A nanobody against Dictyostelium nuclear transport factor 2, swap by swap

The target was nuclear transport factor 2 from Dictyostelium: MQSVDPQVVGVGKQFVEHYYGIFDSNRAGLTQIYQQQTTLTWEGKFLSGADAIVKHIVELPFQQTNRKINSIDCQQTYQPGIMITVTGTLIIDGEAKNQLKFVQVFNLASNNGSFLLINDFFRLVLD

The starting binder was a 113-residue nanobody: DVQLQASGGGSVQAGGSLRLSCVASQNLDRFFALGWYRQVPGSQRERVALILAGYLFYAGSVEGRFTISRDNAKNSIYLQMNNLKPEDSAVYYCRADGDDVYWGQGTQVTVSS

Folding the sequences together gives this model.
């Protein structure tokens, strides 16, 4: 039976918990995660570099976010690194009846025992 | 180079209705979010209604009374406001989020007892 290396899954899940912990508590702190070389596509809008990405995230039309993660899938890449796909639901500004389904993809590059966020894709999923 | 023109404000008695309009100078498909905000003097703008990638959101204070909609053919966003209350009195602004954040000019809504 084939399976993903447990260490890859562990690193990927730890990254997701860290990323959303910052996003949902103080998203301006994401400057510590986004790099000059990072790109984000947010609902089709392409952004390059930490400053543009964090400005976009801070300026989104909602302030408080909470989420429930439904799935996290991780695979090694030839880069080398880790590709991570996350699905879940998002609640904005405490309005629990408006649960927004989302998917997000992170591409982490391995670099000397650490991981750098290189690519980020975010989509809301309509029913 | 995106312009939003809000209109439709006015004075109305409590229980009345108004329909706000916001015309964009560009196709609405350029925006992932479209919304209406309101502001009373001395307070920050608060979000009243939002279309976010097809999801609709309303502030609790207007739920069931206000309806946001869009007409892509007219590049227009609407806020239908029913059963208006004096506490709904404010300057209303439309907002569009795309390559940047764009705000319309305000339109005054005044609801008298």

The site on the target combined hydrophobic residues, including W42, L60, P61, F62, I92, L100 and L124, with charged ones such as E43, K45, E59 and D93. The nanobody met it with all three CDR loops and part of its framework. Numbering runs sequentially along each chain, without an antibody scheme. All structures and binding effects here were computed, never measured.

We began with L52->M in the binder's CDR2, where leucine rested against the target's F62 and L124. Predicted affinity hardly moved, and the starting design remained the running best. Methionine reached the same residues, suggesting that either greasy side chain could fill this space.

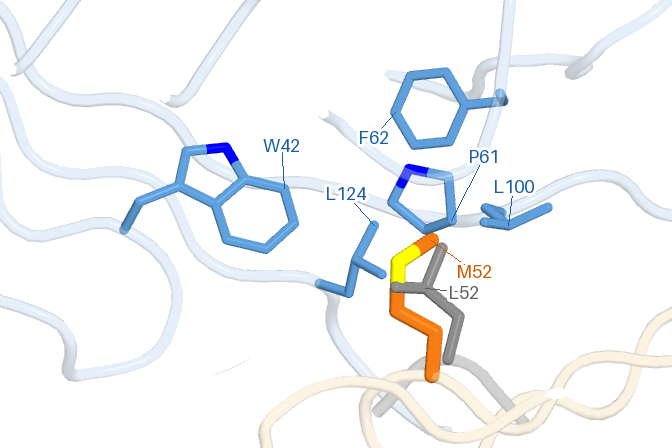
The binder's L52->M near the target's F62 and L124, with the old side chain gray, the new one orange and target residues blue. Dashes in these pictures mark polar contacts in a single prediction; some don't hold up in repeat predictions, and the text doesn't count them.

Next came R95->K and D99->E in CDR3. The arginine hydrogen-bonded to the backbone of the target's E59 and lay against P61, while the backbone of the binder's D99 bonded to the target's K45. Predicted affinity fell, and the pair was dropped. Glutamate kept its backbone bond, but lysine lost the bond to E59 and only grazed P61. Positive charge alone probably could not replace arginine's long reach and flat tip.

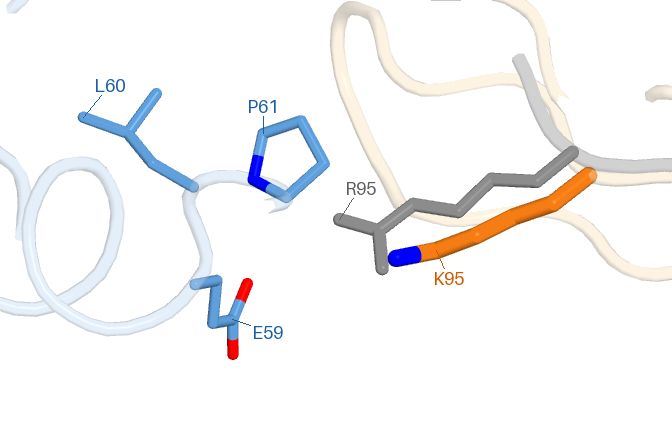
The binder's R95->K beside the target's E59, L60 and P61.

The swap F57->L changed a CDR2 ring that touched the target's I92, E95 and N98. It was predicted to strengthen binding, and this variant became the running best. Leucine kept I92 and N98 and traded the acidic E95 for L100, plausibly a more suitable neighbor for a hydrocarbon side chain.

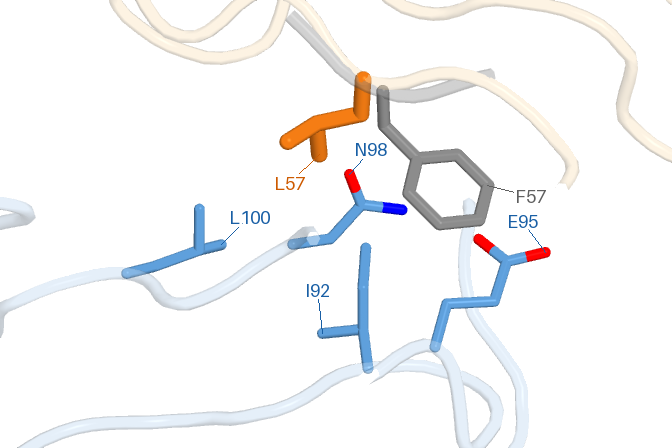
The binder's F57->L among the target's I92, E95, N98 and L100.

Then F32->T was paired with Y55->F. In CDR1, F32 sat against the target's W42, H56 and L60. In CDR2, Y55 lay along the target's L100, L124, V125 and L126 and hydrogen-bonded to the backbone of K101 and V125. This variant was far inferior by the score and was discarded. It could not be placed reliably on the target. Losing either the ring at 32 or the hydroxyl at 55 might have been responsible.

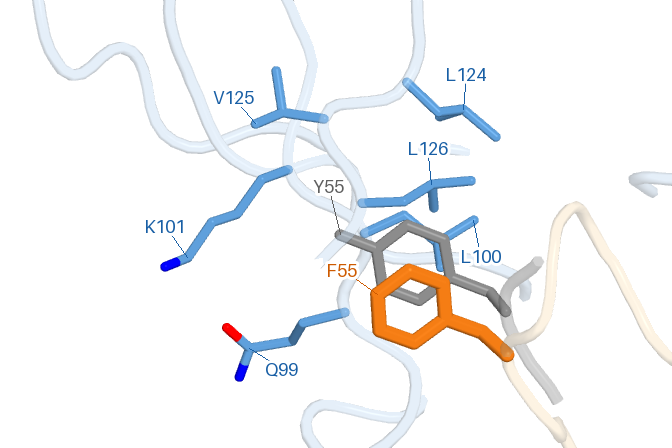
The binder's Y55->F with the target's L100, K101, L124 and V125.

Another variant combined Y55->V, at that same tyrosine, with A53->G, whose alanine touched the target's E43 and L124. Predicted affinity fell steeply, so neither swap was kept. Valine retained only L100, with no hydrogen bonds, and glycine merely brushed L124 and L126. Both probably left too little side chain to cover this surface.

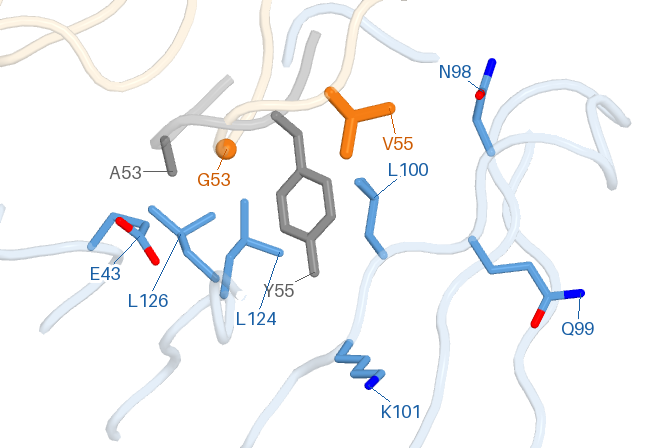
The binder's Y55->V and A53->G near the target's E43, L100 and L124.

We then saw F32->W together with L50->M. The phenylalanine lay against the target's W42, H56 and L60, and the CDR2 leucine against P61. By the score this variant was superior, and it took over as the running best. Tryptophan kept the old contacts and added E43 and P61, while methionine stayed on P61. Broader coverage by the larger ring was a plausible reason, though neither swap was tested alone.

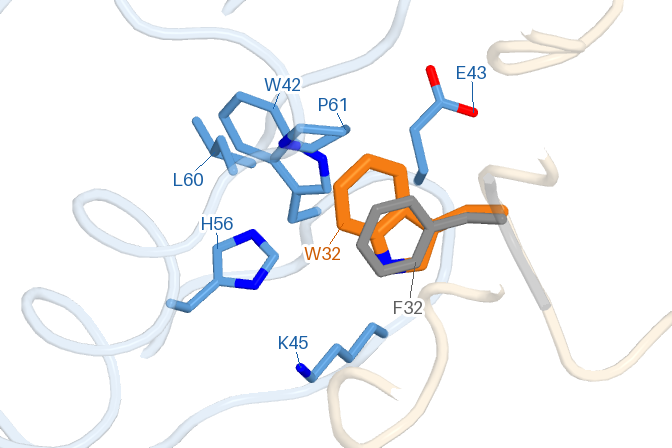
The binder's F32->W with the target's W42, E43, H56, L60 and P61.

The swaps A53->D and D99->E altered the alanine beside the target's E43 and L124 and the residue whose backbone bonded to K45. They were predicted to weaken binding and were set aside. The K45 bond survived, but the new aspartate sat close to E43, where like charges probably repelled. Elsewhere, the binder's R47 lost a salt bridge to the target's E95.

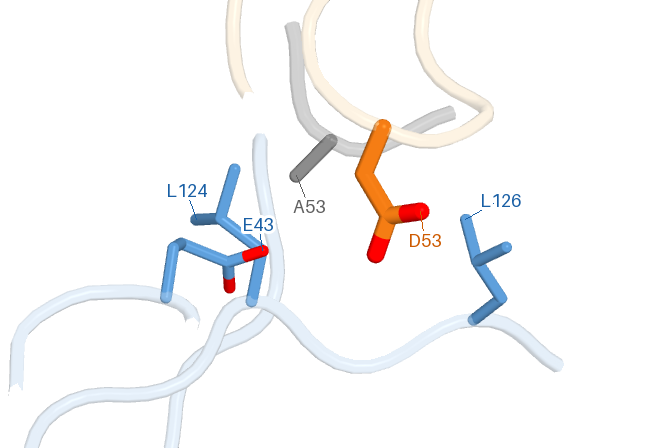
The binder's A53->D near the target's E43, L124 and L126.

That alanine changed again in A53->Q, alongside Y58->F at a CDR2 tyrosine that only skimmed the target's E95 and N98. Predicted affinity was essentially level, and the running best stood. Glutamine hydrogen-bonded to the target's E43, showing that a larger neutral residue could fit, and the backbone of F58 bonded to N98. Losses elsewhere, including the bridge from the binder's R47 to the target's E95, may have offset those gains.

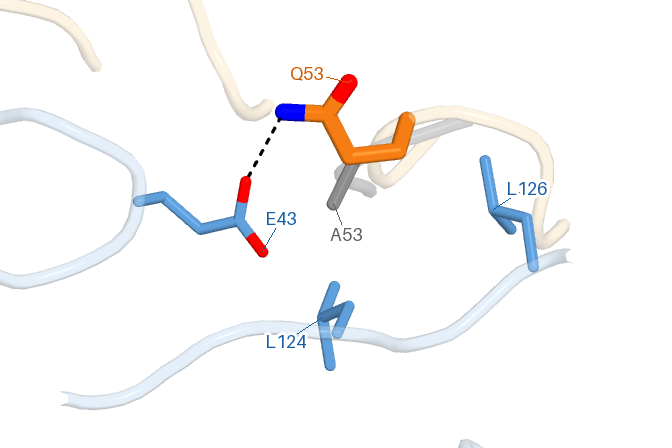
The binder's A53->Q beside the target's E43, L124 and L126.

Next were W32->Y and G98->D. The tryptophan spanned the target's W42, E43, H56, L60 and P61, and the CDR3 glycine made a backbone bond to K45. The variant was inferior by the score and went no further. Tyrosine no longer reached E43, and the binder's positions 98 and 99 both lost their backbone bonds to K45. The loop may have needed glycine's flexibility, although the smaller ring could also have contributed.

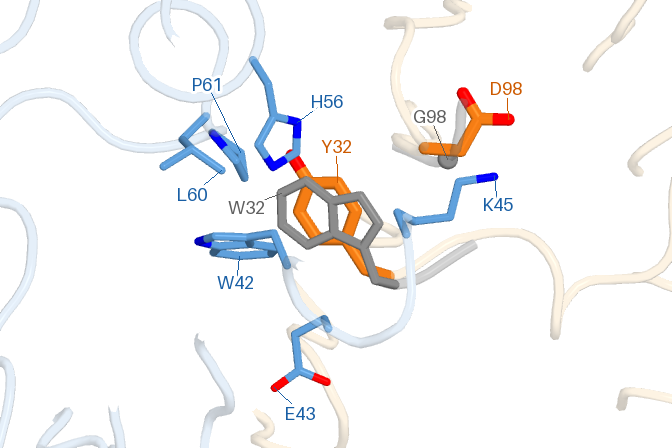
The binder's W32->Y and G98->D near the target's W42, E43, K45 and H56.

Then came L57->V and D99->T. At this stage the leucine touched the target's N98 and L100, and the aspartate still bonded to K45 through its backbone. Predicted affinity rose, making this the new running best. Valine settled against the target's I92 and N98, and threonine against K45 and L47. The binder's R30 and Y58 gained backbone bonds to the target's K45 and N98, respectively, though some packing was lost elsewhere. Compact branched side chains may have let the loops seat better, but the credit could not be divided.

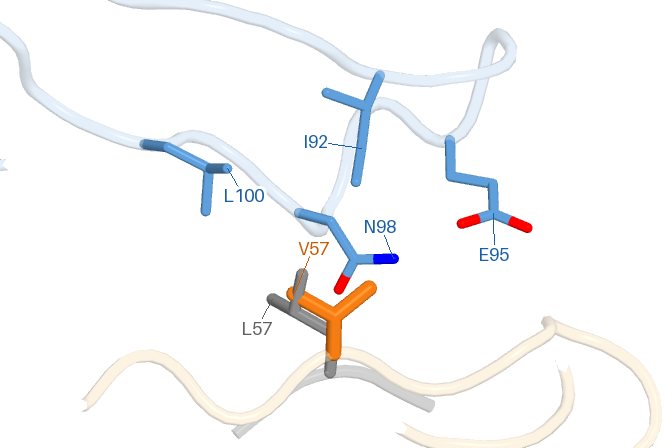
The binder's L57->V among the target's I92, E95, N98 and L100.

In the following variant, L52->R replaced the leucine on the target's F62, and D97->G replaced a CDR3 aspartate at the fringe of E59 and P61. The pair was predicted to weaken binding greatly and was rejected. No dependable bound arrangement emerged. A charge in hydrophobic surroundings was one possible cause, and a looser CDR3 another.

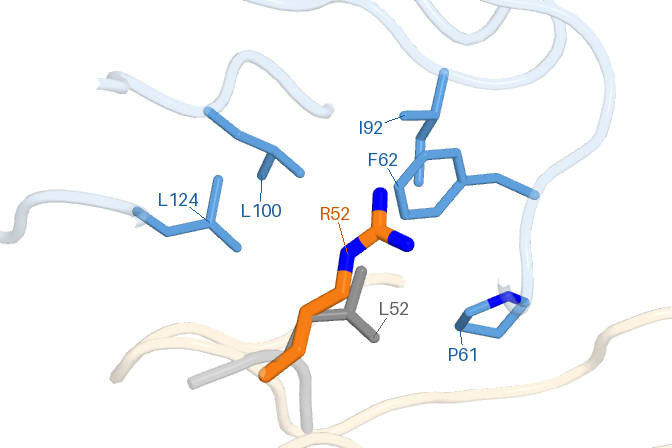
The binder's L52->R, laid onto the earlier design's pose, near the target's F62, L100 and L124.

The swaps D97->R and V101->R changed CDR3 residues that made only glancing contact, both with the target's E59 and the aspartate also with P61. Predicted affinity fell sharply, leaving the running best in place. Yet both arginines lay against E59, and R97 hydrogen-bonded to the target's H56 and to the backbone of H56 and E59. These favorable-looking contacts did not explain the result.

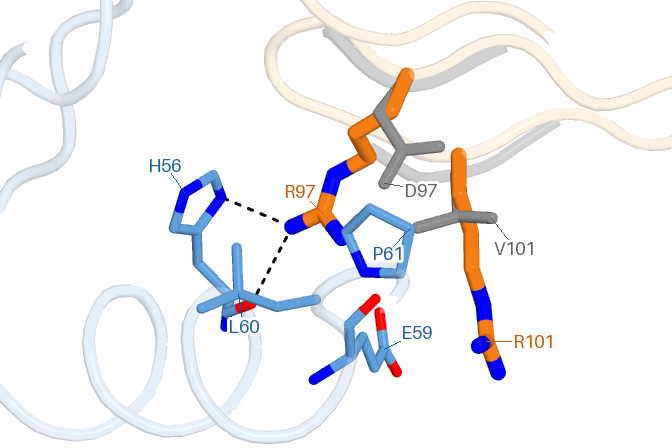
The binder's D97->R and V101->R by the target's H56, E59, L60 and P61.

A53->T was then combined with Y58->P. The alanine touched the target's E43 and L124, and the tyrosine's backbone bonded to N98. The score rated this variant far inferior, and it was dropped. Its position on the target was uncertain. Proline lacks a backbone NH and restricts the chain, so it may have distorted CDR2, though threonine could not be cleared of blame.

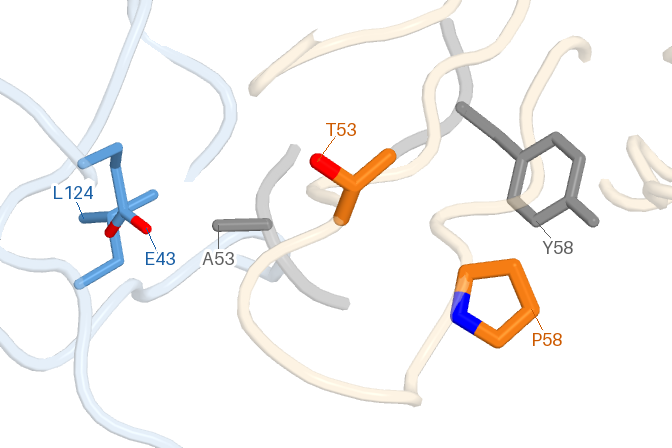
The binder's A53->T and Y58->P, laid onto the earlier design's pose, with the target's E43 and L124.

Next, M50->Y replaced the methionine on the target's P61, while Y58->S changed the residue whose backbone bonded to N98. Binding was predicted to weaken severely, and both swaps were discarded. The modelling found no convincing complex. A rigid ring may have crowded the space by P61, or serine may have given CDR2 too little support.

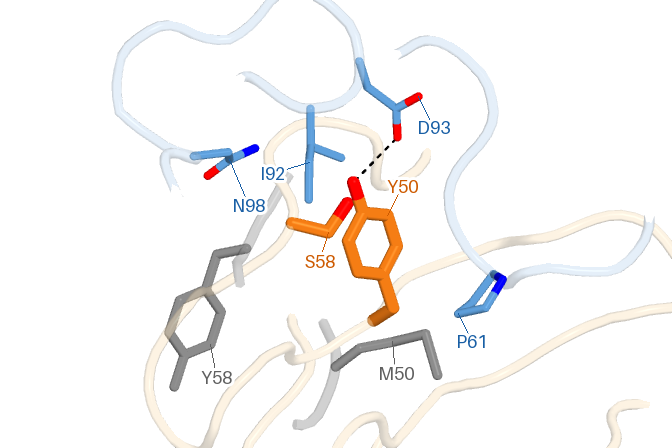
The binder's M50->Y and Y58->S near the target's P61, I92, D93 and N98.

R95->K returned with L56->F. The arginine engaged the target's E59 backbone and P61, whereas the CDR2 leucine scarcely reached N98. A large fall in predicted affinity ruled the variant out. Phenylalanine gained nothing, and lysine again lost the E59 bond. The binder's R30 and Y37 also lost their bonds to the target's K45 and P61, respectively, suggesting a disturbance beyond the swapped residues.

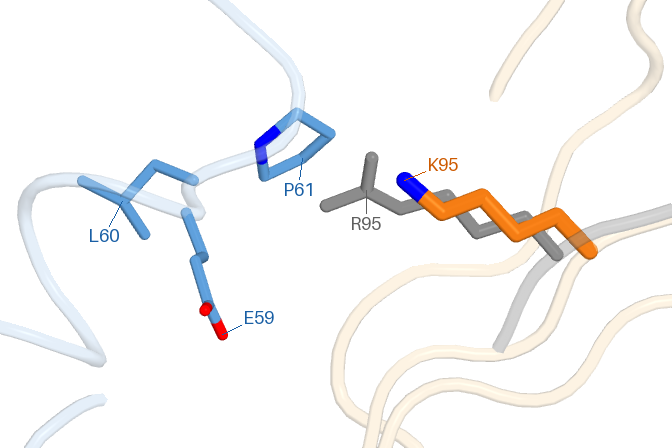
The binder's R95->K next to the target's E59, L60 and P61.

Another variant paired R95->K, at the arginine on the target's E59 and P61, with L52->S, at the leucine on F62. It was inferior by the score and was not carried forward. Serine left F62, lysine only brushed its neighbors, and the binder's Y37 again lost its bond to the target's P61. Both replacements were probably too short to do the old jobs.

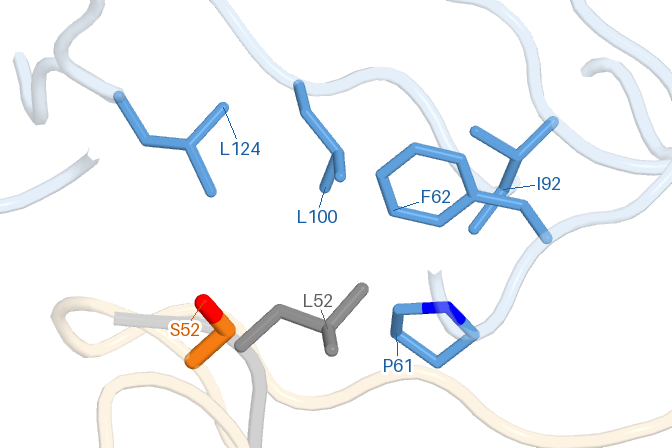
The binder's L52->S near the target's P61, F62 and L124.

Then L52->R appeared with Y55->G, changing the leucine on the target's F62 and the tyrosine that lay across L100 and L124 to L126 and bonded to K101 and V125. Predicted affinity fell a long way, and the running best held. No trustworthy binding mode was found. Removing the tyrosine's side chain while adding charge nearby likely undermined CDR2's hydrophobic contact.

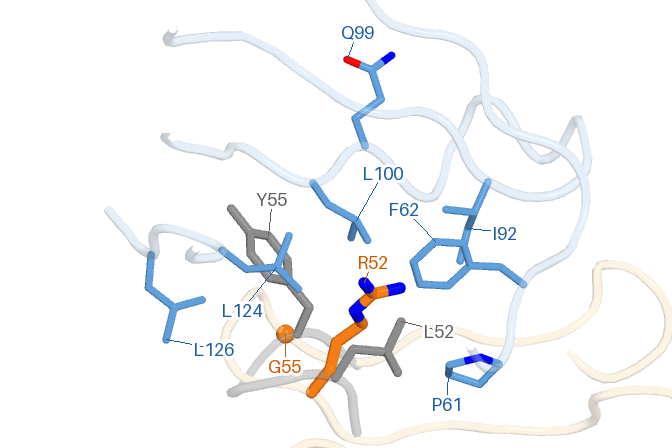
The binder's L52->R and Y55->G, laid onto the earlier design's pose, near the target's F62, L100 and L124.

The swap Y55->R changed that tyrosine alone, with its packing on the target's L100 and L124 to L126 and its bonds to K101 and V125. It was predicted to weaken binding and was not kept. Arginine stayed on L100 and bonded to the backbone of the target's Q99, but gave up the other contacts. The site appeared to want a ring and a hydroxyl together.

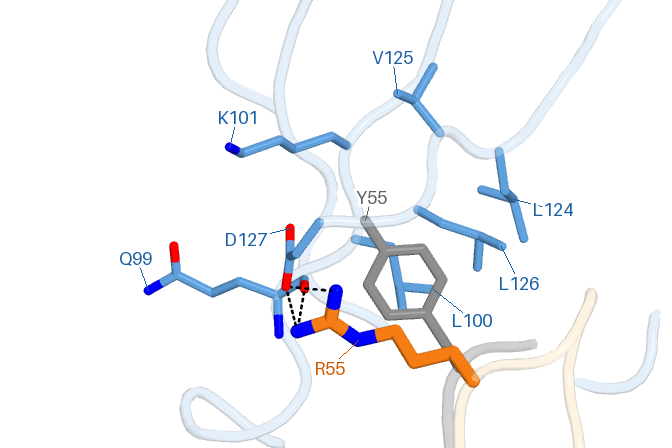
The binder's Y55->R with the target's Q99, L100, K101, L124 and V125.

The overall best therefore carried F32->W, L50->M, F57->V (by way of leucine) and D99->T. It was far superior to the start by the score, and its interface was modelled with confidence.

Its sequence was: DVQLQASGGGSVQAGGSLRLSCVASQNLDRFWALGWYRQVPGSQRERVAMILAGYLVYAGSVEGRFTISRDNAKNSIYLQMNNLKPEDSAVYYCRADGTDVYWGQGTQVTVSS

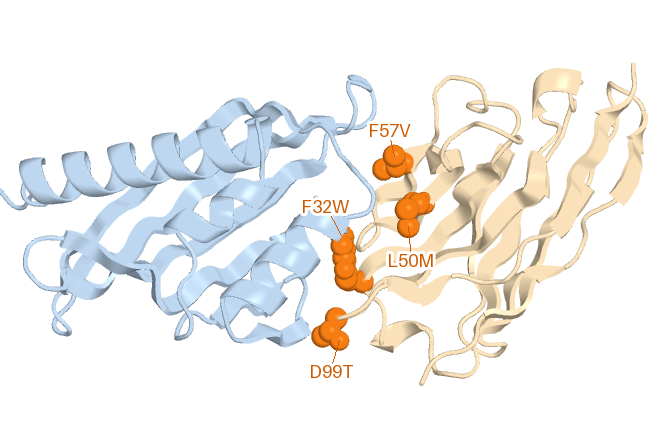
The whole final complex, with the target pale blue, the binder pale orange and side chains that differ from the start as orange spheres.

So what did this target want? The predictions favored tyrosine at binder position 55, covering the target's hydrophobic L100 and L124 while bonding to nearby backbone. They favored arginine at 95 against the target's E59 and P61, although lysine was only tried alongside other swaps. Around those, they favored a large aromatic at 32 by the target's W42 and L60, leucine or methionine at 52 on F62, and a compact aliphatic residue at 57 by I92. Methionine at 50 and threonine at 99 belonged to successful pairs. In the binder's framework, R47 made modelled salt bridges to the target's D93 and E95, and E63 to K97, but neither was varied.

The predictions argued against an acid at binder position 53 facing the target's E43, charged or small polar residues at 52, and any of the tested replacements for Y55. With less certainty, they disfavored tyrosine at 50, proline or serine at 58, giving up the binder's G98, and adding arginines to CDR3, even where these made new hydrogen bonds.